Substitutions in a minibinder against a DUF1579 protein

The target was a DUF1579 domain-containing protein from Bacteroidota.

Target sequence: MRIIVLIIIGLNFTFSAYTQEKTESVDQLNFMVGKWDGNGWILGKDRIKKHFSQSEIIQSKVKGRALIVNGLGYEIDSTGAITDREIHEAFGIISYNNERKTVTMISFSSMKGRMESDMMILGEKKLQWSFKDEKSGATIRFTEDFSKENKWSEIGEVSMDGENWHQFFEMNLSKQ

Starting binder sequence: MDFFDLLSDDNMDNATMRKAMKILFKALDTGMSLEDFKKEISDPDNGFTDEQIQMLVDMHLAFT

Structure prediction before any mutation:
Amino acid sequence: MRIIVLIIIGLNFTFSAYTQEKTESVDQLNFMVGKWDGNGWILGKDRIKKHFSQSEIIQSKVKGRALIVNGLGYEIDSTGAITDREIHEAFGIISYNNERKTVTMISFSSMKGRMESDMMILGEKKLQWSFKDEKSGATIRFTEDFSKENKWSEIGEVSMDGENWHQFFEMNLSKQ
Amino acid sequence: MDFFDLLSDDNMDNATMRKAMKILFKALDTGMSLEDFKKEISDPDNGFTDEQIQMLVDMHLAFT
Repeated sequence: MRIIVLIIIGLNFTFSAYTQEKTESVDQLNFMVGKWDGNGWILGKDRIKKHFSQSEIIQSKVKGRALIVNGLGYEIDSTGAITDREIHEAFGIISYNNERKTVTMISFSSMKGRMESDMMILGEKKLQWSFKDEKSGATIRFTEDFSKENKWSEIGEVSMDGENWHQFFEMNLSKQ
Repeated sequence: MDFFDLLSDDNMDNATMRKAMKILFKALDTGMSLEDFKKEISDPDNGFTDEQIQMLVDMHLAFT
């Protein structure tokens, strides 16, 4: 919903253009920018958590109109060694969606292909991204917490009813 | 094989996958025992293959 009119000042055109440009910015997410490394787990078959080493690189583009996200994870074996087995690769673009009036991420991953997810702000530097998996009908959400300095903690959860949530994923990254 | 591999099983059509996930998550949400869950997913009326039944058992155990 647009409420354009800054009635107080005779520079309405200038204010409208400036306000529109700021609305399309994702600079409020600049705390995410950087190079991040750490470890995580994802549920595998037979109740076994698959542990992984994860690297994430987030960069601001187009003067703050977008963030790009490059994620890459390698499996950690039973001895604790990082292997050359790629468990996950993802590329994402975070931007403001003017039609939906919210920040969204379009992403591509080696396992899910193309996804679009919506952002919800849960608190100071705490976000949640969600999407529906069409094949299963389940809702998937990832909660990201950047509130501790230079820390990025994340959990992934699944629900069939949007009310009861089950964790399948966790990672904890530190800024380089 | 991780959780997203299970969701992307190309050998299971969407209707079968949705039925499986509804039964699984109802069992998890209501605290159904593994034994009662196995009995339900093994009912021939559900039409799950032996491989699909084992996958669902594994998922139930993974979340409990």

All structures were modeled, and the effects on binding are computed estimates that no experiment has tested.

The first mutant was D13T+M21L. Binder D13 grazed target K135, while M21 rested against target S136 and M160. The pair was predicted to be harmful and was dropped. L21 kept M160 but lost S136, perhaps because branched leucine reaches less far, though either substitution could have been responsible.

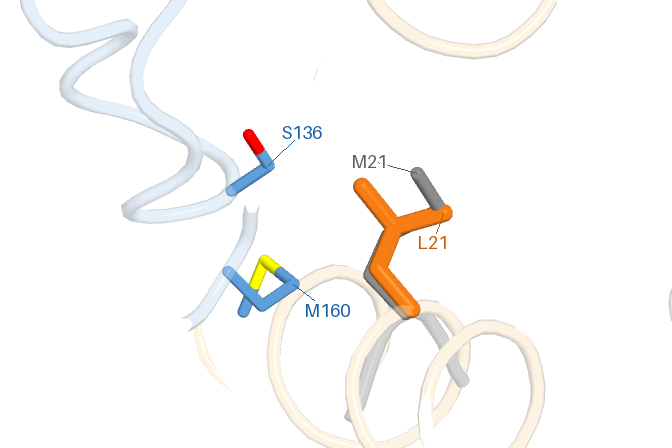
M21L beside target S136 and M160, with the old side chain gray, the new one orange and target residues blue. Throughout, dashed lines are the polar contacts of just the one model drawn; the text counts only contacts that most of the models share.

F63R replaced a ring in binder helix 4 that lay against target L43, V158, H166 and F168. It was predicted to destabilize the complex greatly. Arginine hydrogen-bonded to H166 but left the hydrophobic patch and approached the positive target R47, while binder F3 lost its backbone bond to L43. Lost packing and charge repulsion probably both mattered.

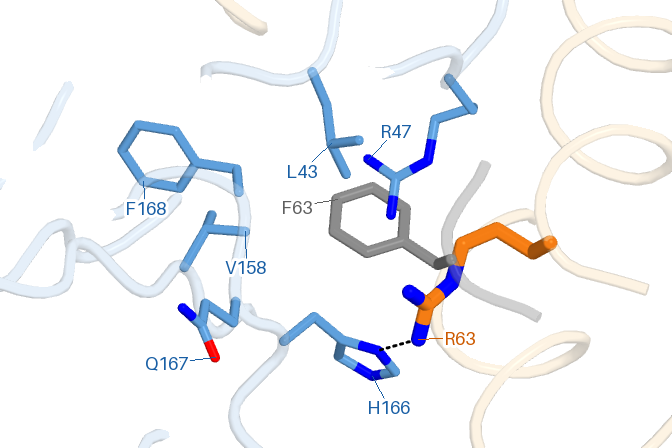
F63R with target L43, R47, V158, H166 and F168.

D2A+M12L changed loop residues that touched target I42 and made a backbone hydrogen bond to target K135, respectively. The mutant was predicted to bind more weakly. L12 kept its bond, but A2 only brushed the target and binder F3 lost its backbone pairing with target L43, suggesting a loosened N-terminus.

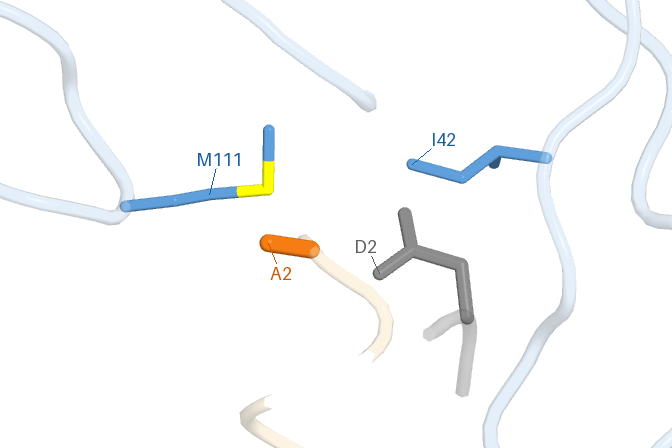
D2A near target I42 and M111, with the old binder laid onto the new pose.

In R18N+A62H, the original arginine formed a salt bridge with target E134 and hydrogen-bonded to the E134 and K135 backbone; the alanine touched target L43. The predicted effect was harmful. H62 bonded to the backbone of target G44 and R47, but N18 reached only that of target S136. Losing arginine's reach and charge may have outweighed the gains.

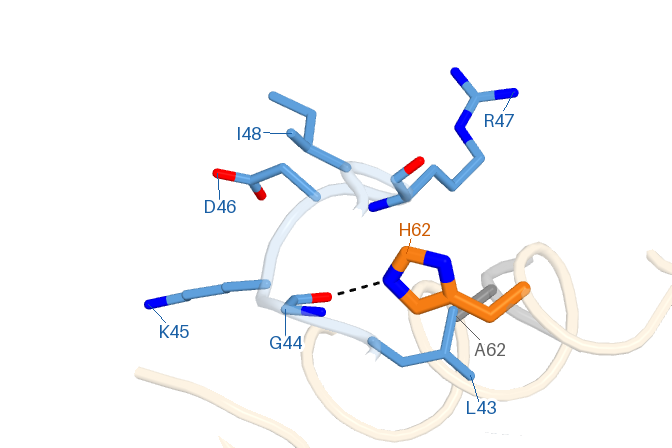
A62H alongside target L43 through I48.

N14Y+R18I+L61Q altered binder N14 and R18, which faced the target's E134–S136 loop, and L61, which skimmed target R47. Much weaker binding was predicted. The binder could not be placed reliably, so contacts offered no explanation, although isoleucine cannot make arginine's side-chain hydrogen bonds.

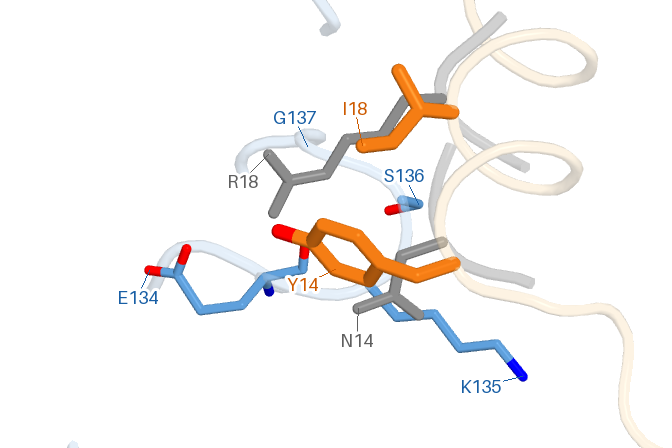
R18I and N14Y with target E134 through G137.

D5F+D29Q+F63Y changed residues lying, respectively, at the edge of target M111, beside target D161, N164 and H166, and on the hydrophobic patch around target L43. The combination was predicted to be very harmful and gave no dependable placement. Burying tyrosine's hydroxyl may have been costly, but its effect was not isolated.

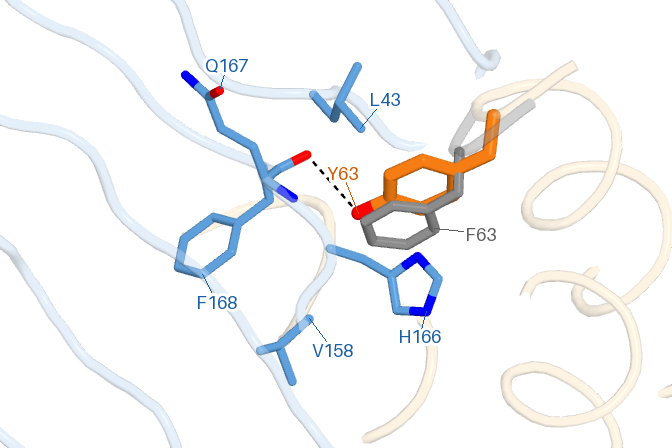
F63Y with target L43, V158, H166 and F168.

M17I+F63A replaced a methionine touching target K135 and S136, along with the same phenylalanine. This was predicted to destabilize the complex severely, and the binding geometry was uncertain. Alanine was plausibly too small to cover the patch, though M17I may have contributed.

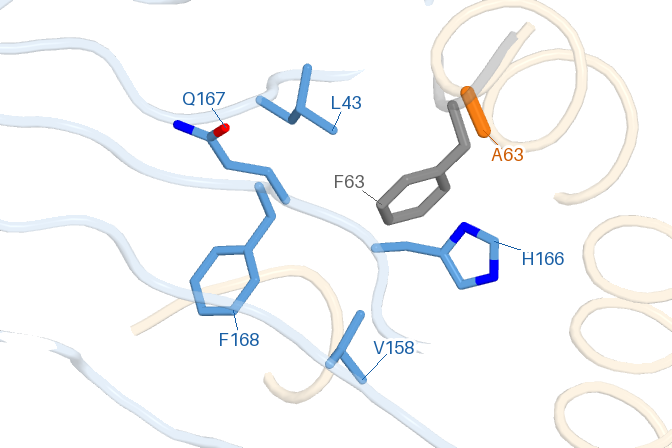
F63A laid onto the earlier design's pose, with target L43, V158, H166 and F168.

D29N, still made on the starting binder, changed a helix 2 aspartate that hydrogen-bonded to target H166, touched N164 and sat near the negative D161. It was predicted to be helpful and became the working design. Asparagine kept the H166 and N164 contacts and also bonded to D161. A neutral amide of similar size apparently turned repulsion into attraction.

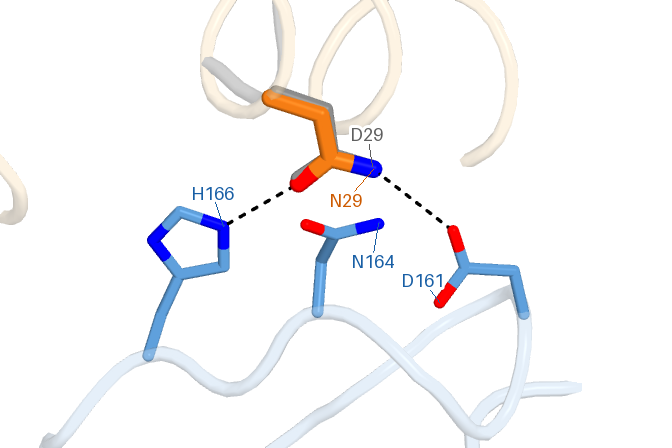
D29N with target D161, N164 and H166.

D2T+F4L+L6V reworked the binder's N-terminal region. D2 touched target I42, F4 spread across target I42, M111, K112, F142 and F168, and L6 had no consistent partner. Tighter binding was predicted, and all three were carried forward. T2 added M111, V6 brushed target K45, and L4 retained only I42 and F168. Threonine's methyl group may have suited this nonpolar surface, but no substitution could be credited alone.

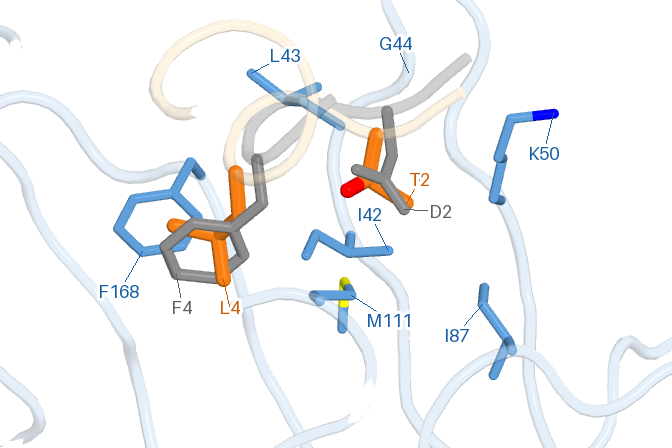
F4L and D2T with target residues including I42, I87, M111 and F168.

In M1F+L61M, binder M1 had leaned on target K45 and paired with its backbone, while L61 touched target R47. The mutant was predicted to bind more weakly than the working design. M61 kept R47 and binder D58 gained a salt bridge to it, but F1 made no lasting contact. Releasing K45 was the likely cost.

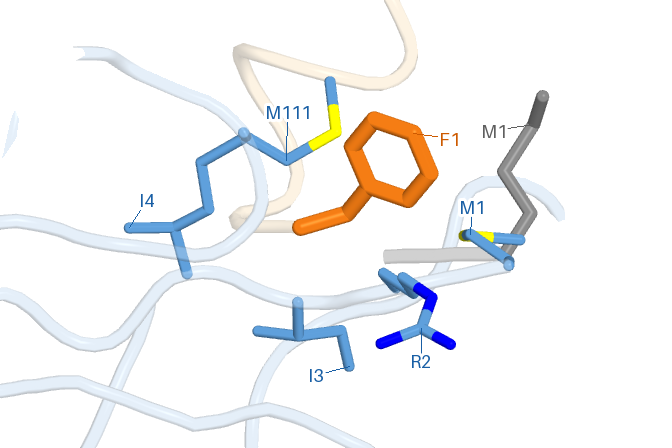
M1F with target M1, R2, I3, I4 and M111, the old binder laid onto the new pose.

D9E+M17A+R18K involved binder D9, with its backbone bond to target K135, and M17 and R18, which engaged the target's E134–S136 loop. It was predicted to be strongly harmful. E9 kept its bond, but A17 lost S136 and K18 lacked arginine's hydrogen bonds. Binder M1 and N14 also lost bonds. Positive charge alone may not have been enough at position 18.

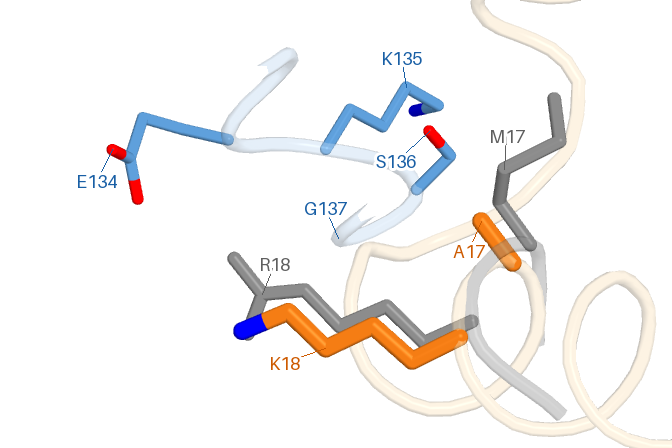
R18K and M17A with target E134 through G137.

D9K+N29D reversed the charge beside target K135 and replaced the amide bonded to target D161 and H166. The pair was predicted to destabilize the complex. K9 preserved the backbone bond, while D29 again faced the negative D161. Given the result for D29N alone, renewed repulsion was the probable cause.

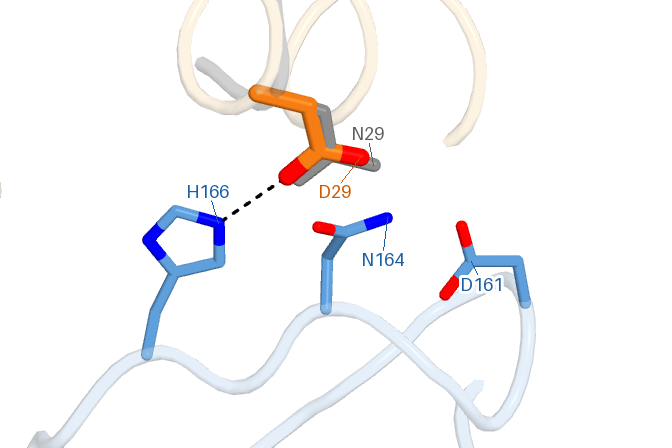
N29D with target D161, N164 and H166.

D5E+M59L changed residues in binder helices 1 and 4 that only just reached target M111 and K45, respectively. It was predicted to stabilize the complex, and both substitutions joined the working design. E5 now rested on M111, L59 on K45, and binder D58 on target D46. Glutamate's extra length and leucine's shape may have firmed up these marginal contacts.

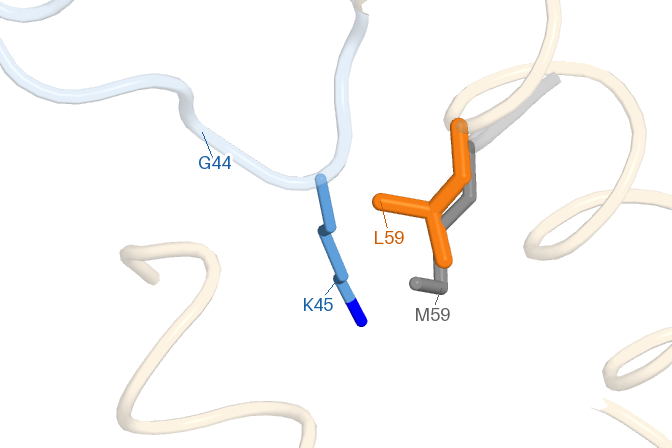
M59L with target G44 and K45.

Before M12W+M21S+D58Q, binder M12 made a backbone bond to target K135, M21 touched target M160, and D58 formed a salt bridge with target R47. Weaker binding was predicted. W12 and S21 kept those partners, while Q58 exchanged R47 for contact with target K45 and a backbone bond to target D46. The missing charge pair was one plausible cause.

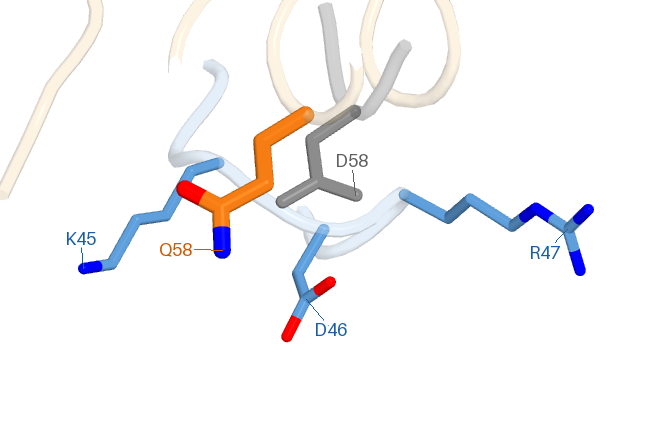
D58Q with target K45, D46 and R47.

D13A+D58S removed an aspartate that grazed target K135 and the one paired with target R47. The mutant was predicted to bind far more weakly. A13 lost contact and S58 touched only target D46. Binder S8, D9 and M12 also lost hydrogen bonds, so a shifted binder loop may have compounded the loss of the salt bridge.

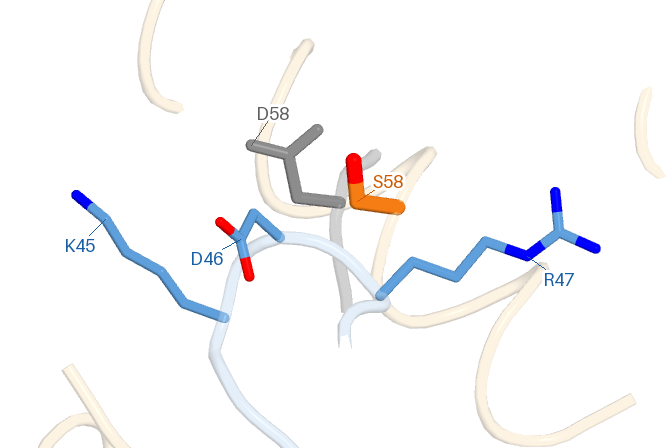
D58S with target K45, D46 and R47.

D9I+M12R replaced the loop residues that made backbone bonds to target K135. It was predicted to be very harmful. Those bonds vanished, as did the ones from binder S8 to target K112 and binder N14 to K135. Other side chains at 9 and 12 had preserved the backbone bonds, so this pair probably changed the loop's shape or position.

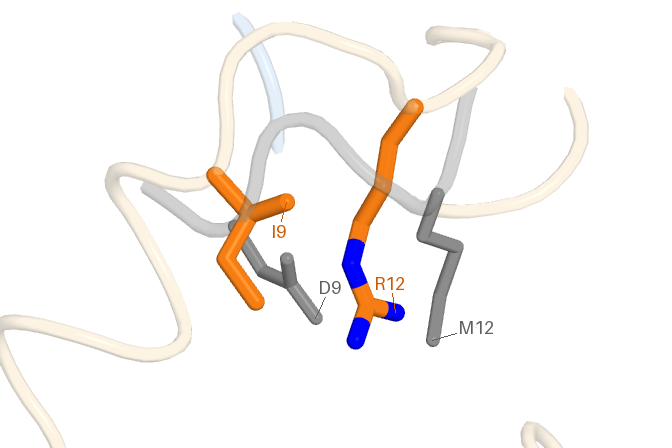
D9I and M12R, with no target residue close enough to be drawn.

N14A trimmed a helix 2 asparagine that lay against target K135 and hydrogen-bonded to it. The substitution was predicted to be harmless but brought no clear gain, so the working design kept N14. Alanine still touched K135, suggesting that the hydrogen bond contributed little.

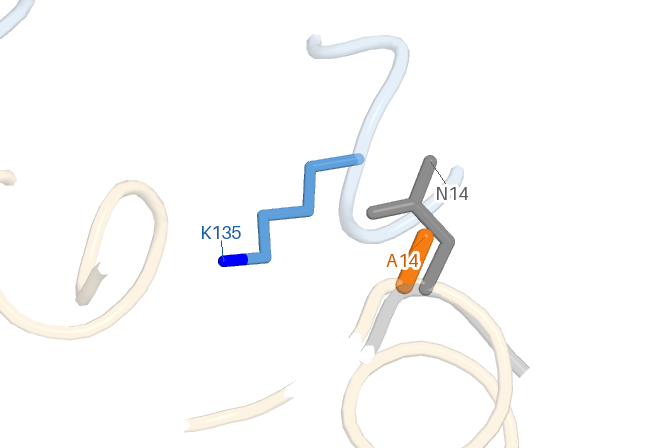
N14A with target K135.

The best design was D2T+F4L+D5E+L6V+D29N+M59L. It had a confidently modeled interface and was predicted to bind far more tightly than the starting binder.

Final binder sequence: MTFLEVLSDDNMDNATMRKAMKILFKALNTGMSLEDFKKEISDPDNGFTDEQIQMLVDLHLAFT

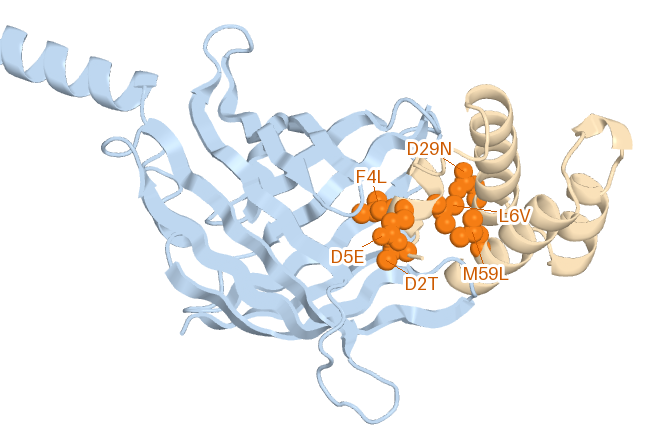
The final complex, with the target pale blue, the binder pale orange and side chains that differ from the start as orange spheres.

Overall, the predictions favored hydrophobic cover for the target's strands: binder F3 and F63 on target L43, V158 and F168, binder F25 on target V158, M160 and H166, and binder T2 and L4 on target I42 and M111. Around this core they favored a neutral amide at binder position 29 facing target D161, an acid at 58 facing target R47, and arginine at 18 reaching the backbone of target E134 and K135. They also favored keeping the backbone bonds from binder M1 to target K45 and from binder positions 9 and 12 to K135, whereas position 14 tolerated alanine.

The predictions argued against a negative charge at binder position 29, disturbing the loop around positions 9 to 13, and replacing F63 or R18. Only F63R, D29N and N14A were examined alone, so the other preferences, drawn from combined substitutions or modeled contacts, remained less certain.